# Minibinder variants against UPF0223 protein B1NLA3E_05775

The target was UPF0223 protein B1NLA3E_05775 from Bacillales.

Target sequence: MEYQYPIEIDWSTNEIVDVIKFFECVEKGYEKGIDREELMKAYRRFKEIVPGKAQEKKICAEFEETSGFSPYLTVKAGKESNGLKIIKMKKR

Starting minibinder: QSEIERIYEEARREIRRAARGGNAEVLRRLYRKYKRELERRAERGGRPARRLARAFERHLELIIERYQ

In silico complex, binder last:
Amino acid sequence: MEYQYPIEIDWSTNEIVDVIKFFECVEKGYEKGIDREELMKAYRRFKEIVPGKAQEKKICAEFEETSGFSPYLTVKAGKESNGLKIIKMKKR
Amino acid sequence: QSEIERIYEEARREIRRAARGGNAEVLRRLYRKYKRELERRAERGGRPARRLARAFERHLELIIERYQ
Repeated sequence: MEYQYPIEIDWSTNEIVDVIKFFECVEKGYEKGIDREELMKAYRRFKEIVPGKAQEKKICAEFEETSGFSPYLTVKAGKESNGLKIIKMKKR
Repeated sequence: QSEIERIYEEARREIRRAARGGNAEVLRRLYRKYKRELERRAERGGRPARRLARAFERHLELIIERYQ
């Protein structure tokens, strides 16, 4: 399954790497599960790169449209599952 | 810094420099050269390397589109 990640022209090399890490965490959540702390660390970095709520929604919607995986629901599960070590998302 | 990141940074620099010259054919040749190099290196690194290479290729495309 090959799809493109949403990429913004203004991102530096390191920012692109870190955004990809976040989307990989989302993918892992739908595959084998993702360590909650690893997911939340990647999300916090993603928010530093994309601090605006509107831009975050746009980028995450673009990723979900092409991949079928929801960054929003994955992060929500991580926030709400404070007692769980692994976040596992349900497929449809 | 990984080899894929070094290839990408070289590509970004070369393409930005060539863009100042305004020659679209040169930009397309540079893009094809570096796309091939990124993909060749990614073959050795597995899925994470392939995803990163594709992201870098997309970013180069955006840069080239900005200058056309």

All structures and binding effects described here were computed rather than measured.

## Helix 3 and its surroundings

The first variant replaced binder Glu9 with Gln and Phe56 with Asn, and was predicted to bind far more weakly. Glu9, in helix 1, had rested against target Thr13, and Phe56, in helix 3, against Thr13 and Ile16. No reliable complex emerged, possibly because a small polar amide covers this surface poorly. The starting sequence remained the working design.

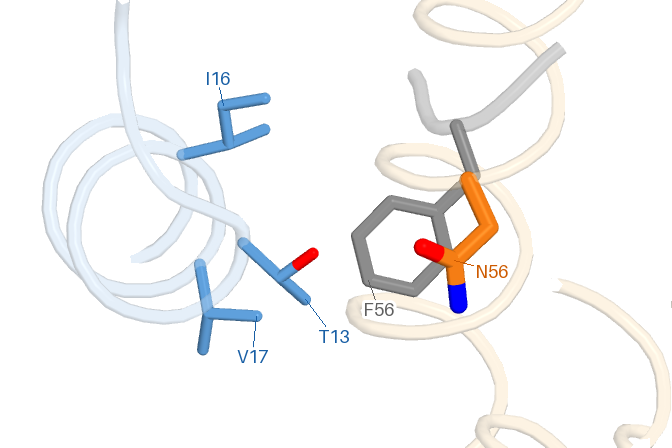
Phe56 to Asn beside target Thr13, Ile16 and Val17, with the old side chain gray, the new one orange and target residues blue. Only one of the repeated predictions is pictured each time, with dashes for its possible hydrogen bonds; the text goes by what most predictions agree on, which may be fewer bonds.

Combining Glu9 to Asp, Phe56 to Leu and His59 to Phe also gave much weaker predicted binding, with no dependable pose. Binder His59 had lain against target Ile7, Ile9 and Ile16 while hydrogen bonding to the backbone of Glu8, Ile9 and Trp11. Phenylalanine cannot make those bonds, although the replacements were not separated here.

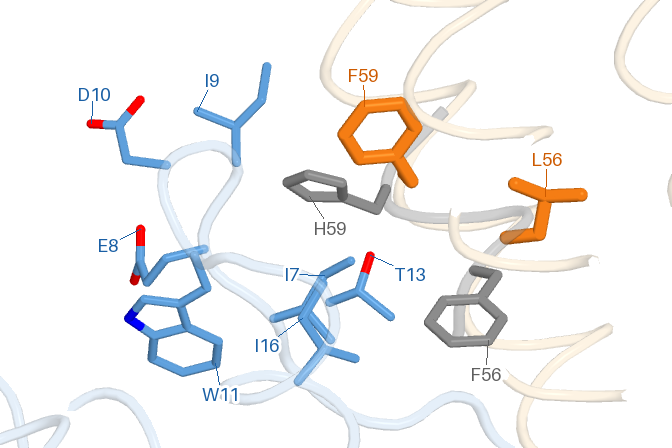
His59 to Phe and Phe56 to Leu, with target Ile7, Ile9, Trp11 and Ile16.

With Pro48 to Val, Ala55 to Phe and Leu62 to Lys, the binder was predicted to bind far more weakly and could not be placed with confidence. Pro48 had only grazed target Glu24, whereas Ala55 had met Ile7 and Ile20, and Leu62 had met Ile7 and Ile9. Added bulk or charge against these isoleucines may have been responsible.

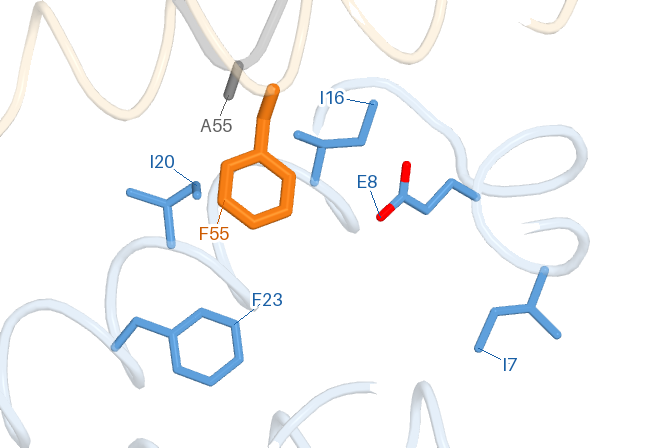
Ala55 to Phe near target Ile7, Ile16 and Ile20.

A variant carrying Arg51 to Tyr, Leu52 to Phe and Phe56 to Val was predicted to bind much more weakly, and its position was uncertain. Binder Arg51 had formed a salt bridge with target Glu27 and both packed against and hydrogen bonded to Tyr5, while Leu52 had contacted Val17. The variant removed that charge and reshaped the adjacent hydrophobic surface at once.

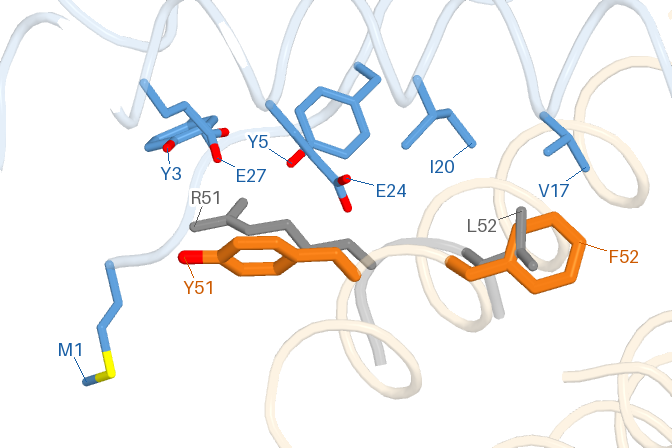
Arg51 to Tyr and Leu52 to Phe, with target Tyr5, Val17 and Glu27.

Arg50 to Phe together with Arg51 to His was predicted to bind more weakly. Phe50 settled against target Glu2, which Arg50 had hardly reached. His51 kept the packing and hydrogen bond with target Tyr5 but lost the Glu27 salt bridge, suggesting that the shorter, largely neutral side chain could not serve both partners.

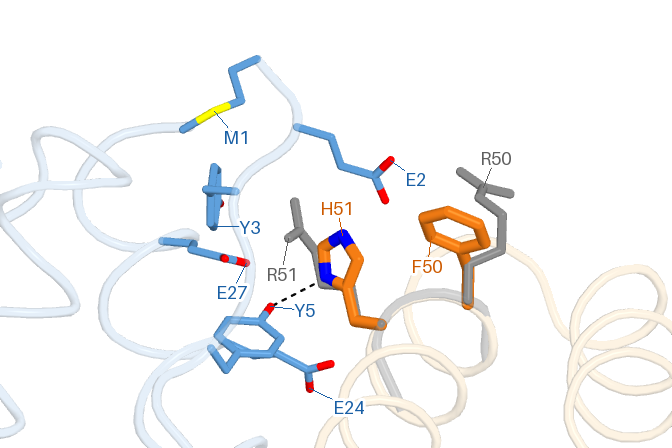
Arg51 to His and Arg50 to Phe near target Glu2, Tyr5 and Glu27.

His59 to Phe alone left the binder predicted to bind far more weakly, without a credible pose. A ring was still available to the target's isoleucines, but it lacked the nitrogens that had bonded to the backbone of target Glu8, Ile9 and Trp11. Hydrophobic contact alone was apparently insufficient here.

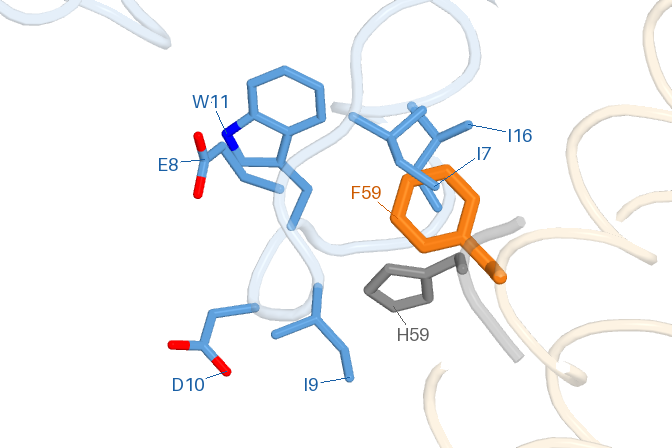
His59 to Phe alongside target Ile7 through Trp11 and Ile16.

Predicted binding was also much weaker for Leu52 to Phe, Phe56 to Asn and Arg66 to Lys. The original residues had contacted target Val17, Thr13 with Ile16, and Ile9, respectively. With no trustworthy complex, the cause could not be assigned, and the starting sequence was still the working design.

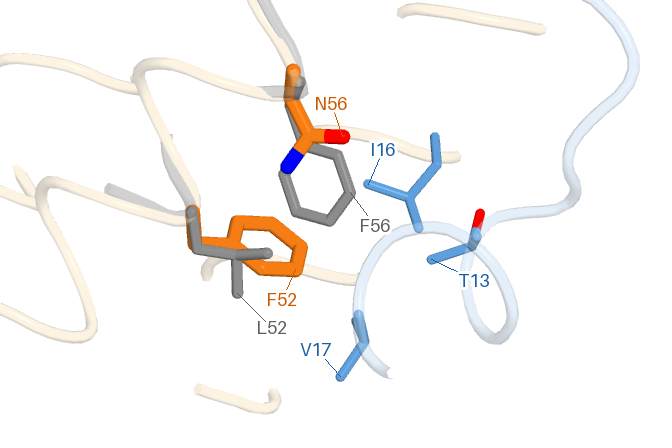
Leu52 to Phe and Phe56 to Asn, laid onto the earlier design's pose, with target Thr13, Ile16 and Val17.

## Helix 1 and target Thr13

The variant with only Glu9 to Asp was predicted to bind more tightly and became the working design. Asp9 kept the packing against target Thr13 and added a hydrogen bond, probably because the shorter side chain placed its carboxylate better. Binder Arg12 gained contact with target Ser12, and Arg51 with Ile20 and Glu24, while Arg47 lost its Glu27 salt bridge and Ala55 its contact with Ile7. The second variant's weak prediction therefore probably arose from its helix 3 replacements.

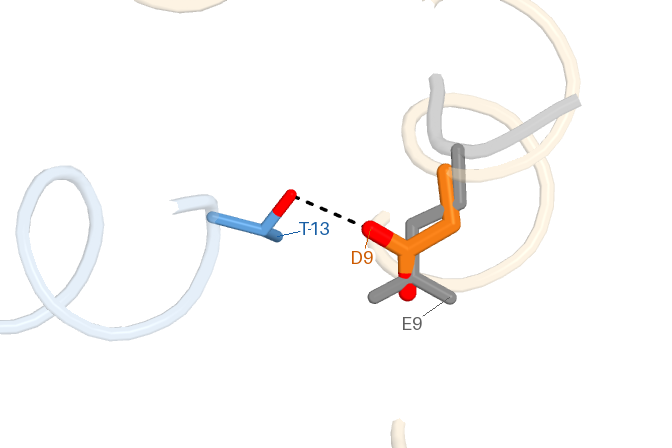
Glu9 to Asp beside target Thr13.

Arg12 to Lys, Arg17 to Ala and Ala19 to Gly were together predicted to bind about as tightly as the working design, and were not kept. Lys12 retained the hydrogen bond to target Thr13 but gave up arginine's contacts with Ser12 and the Trp11 backbone, which thus seemed dispensable. Binder positions 17 and 19 had no consistent contact before or after.

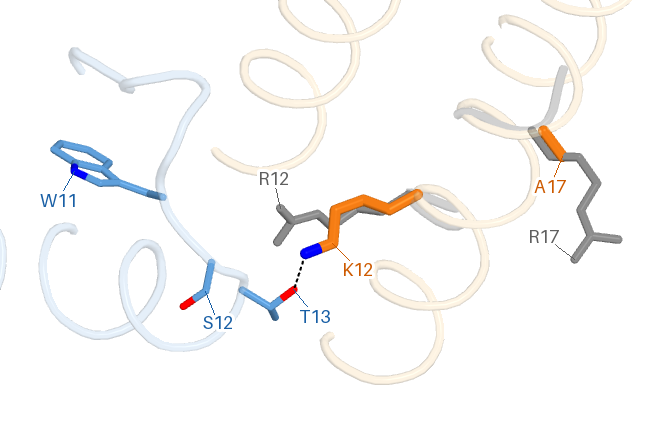
Arg12 to Lys and Arg17 to Ala, with target Trp11, Ser12 and Thr13.

## Helix 2 and the edges of the interface

Tighter binding was predicted for Glu39 to Arg with Ile63 to Val, and both were carried forward. Position 39, in helix 2, made no lasting target contact in either form. Val63 packed against target Ile9, which Ile63 had only brushed, while binder Glu5 lost its packing and Arg12 its hydrogen bond with target Thr13. These contacts did not clearly explain the gain, although added positive charge might suit this acidic target surface.

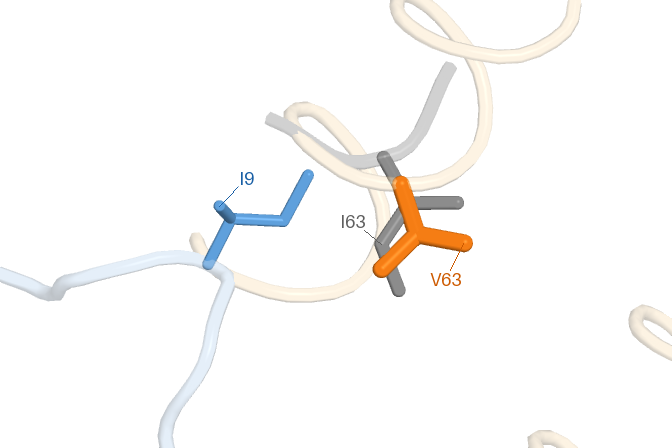
Ile63 to Val next to target Ile9.

A variant with Asp9 to Asn, Arg54 to Ile and Arg66 to Trp was predicted to bind more tightly again and became the working design. Asn9 preserved both the hydrogen bond and the packing with target Thr13, so a charge appeared unnecessary there. Ile54 lay against target Glu2, Gln4 and Tyr5, giving up arginine's Glu2 salt bridge and its hydrogen bonds to Tyr5 and the Tyr3 backbone. Binder Arg50 took over the pairing with Glu2.

Trp66 stayed against target Ile9 without the former salt bridge to Asp10. Elsewhere, binder Arg12 regained its Thr13 hydrogen bond, while Phe56 drew away from target Val17 and Val63 from Ile9. Nonpolar packing at the edges may have helped, but no replacement could be credited individually.

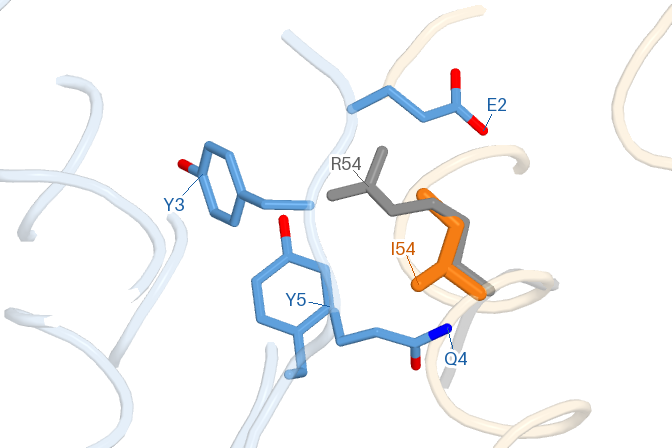
Arg54 to Ile with target Glu2, Tyr3, Gln4 and Tyr5.

## The face of helix 3

Arg51 to Phe was predicted to bind far more weakly and yielded no reliable pose. By this stage Arg51 lay against target Tyr5, Ile20 and Glu24 and formed salt bridges with Glu24 and Glu27. As with tyrosine and histidine earlier, a ring probably could not replace a long chain ending in a positive charge.

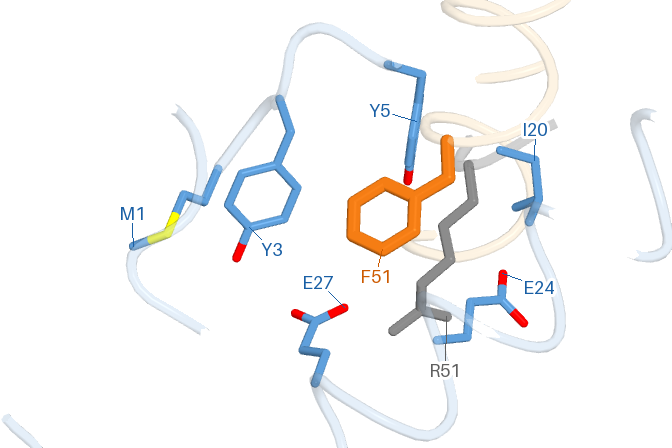
Arg51 to Phe among target Tyr5, Ile20, Glu24 and Glu27.

With Ala55 to Ser, the binder was predicted to bind much more weakly. Serine still touched target Ile20, but binder Arg51 and Leu52 lost that contact and Ile54 left Tyr5. New contacts from binder Tyr8, Arg51 and Arg58 to target Thr13, Tyr5 and Gln4, respectively, did not compensate. A hydroxyl was probably costly in this close, nonpolar setting.

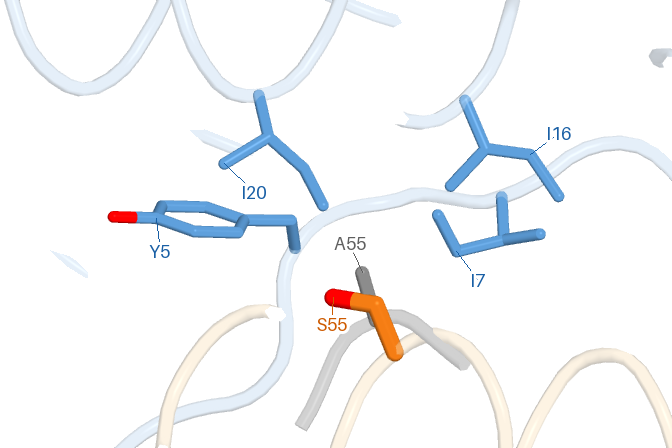
Ala55 to Ser with target Tyr5, Ile7, Ile16 and Ile20.

Phe56 to Leu paired with His59 to Tyr gave far weaker predicted binding and no dependable complex. Leucine offered less surface to target Thr13 and Ile16. Tyrosine can hydrogen bond, but its more distant hydroxyl was unlikely to reproduce histidine's bonds to the backbone of target Ile9 and Trp11.

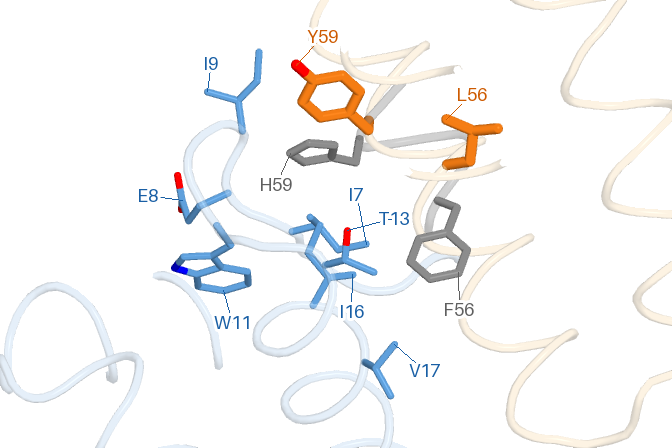
His59 to Tyr and Phe56 to Leu near target Ile9, Trp11, Thr13 and Ile16.

The combination of Tyr8 to His and Leu62 to Tyr was predicted to bind much more weakly. His8 packed against and hydrogen bonded to target Thr13, which Tyr8 had scarcely touched, and Tyr62 kept leucine's contacts with Ile7 and Ile9. However, binder Asn9 lost Thr13 altogether and Arg12 lost its bond to the Trp11 backbone, despite some added contacts along helix 3. His8 may have displaced Asn9, or Tyr62 may have fitted poorly.

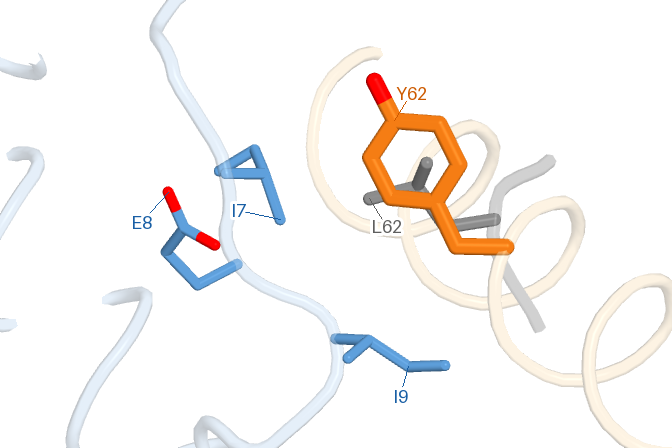
Leu62 to Tyr beside target Ile7, Glu8 and Ile9.

For Leu62 to Thr alone, predicted binding was far weaker and the pose was uncertain. Leucine had spanned target Ile7 and Ile9. Threonine, being shorter, more polar and less suited to a helix, probably could not cover them.

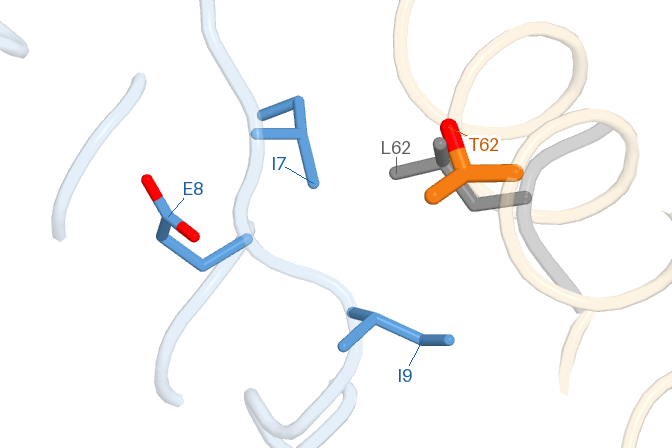
Leu62 to Thr with target Ile7, Glu8 and Ile9.

His59 to Leu with Val63 to Ile was likewise predicted to bind far more weakly, with no convincing placement. Val63 had been only marginally in touch with target Ile9, and isoleucine there had been tolerated earlier. Losing histidine's bonds to the target backbone was the likelier cause.

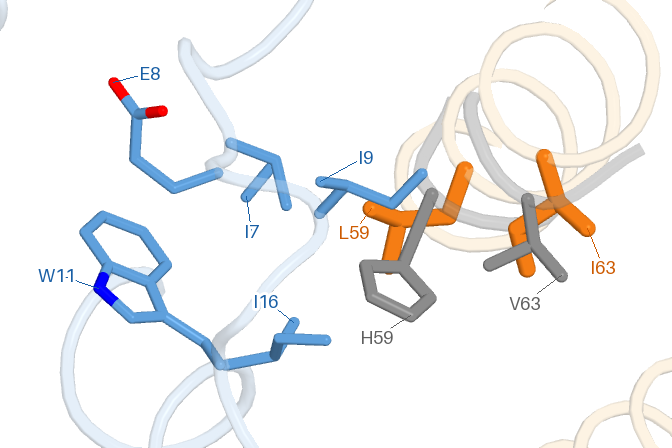
His59 to Leu and Val63 to Ile, with target Ile7, Ile9, Trp11 and Ile16.

## The resulting interface

The best design carried Glu9 to Asn, Glu39 to Arg, Arg54 to Ile, Ile63 to Val and Arg66 to Trp. It was predicted to bind far more tightly than the start, with a confidently modelled interface.

Final sequence: QSEIERIYNEARREIRRAARGGNAEVLRRLYRKYKRELRRRAERGGRPARRLAIAFERHLELVIEWYQ

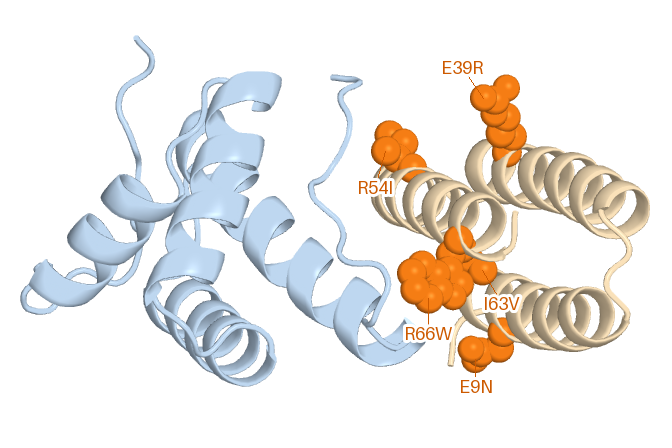
The final complex, with the target pale blue, the binder pale orange and side chains that differ from the start as orange spheres.

The predictions favored a helix 3 that covered the target's isoleucines while satisfying the polar groups beside them. Binder His59 bonded to the backbone of target Ile9 and Trp11, and Arg51 paired with target Glu24 and Glu27. Between and beyond them, the preference was for a small nonpolar Ala55 against target Ile20 and for Leu62 across Ile7 and Ile9. Leu52 and Phe56 are best retained, although they were changed only in combinations.

On helix 1, the predictions favored a short hydrogen-bonding residue, Asp or Asn, at position 9 opposite target Thr13. The edges accepted nonpolar Ile54 and Trp66, with Arg50 and Arg47 pairing with target Glu2 and Glu31. The changes to avoid were removing histidine from position 59, exchanging Arg51 for a ring, adding polarity or bulk at position 55, and placing a short or polar side chain at position 62.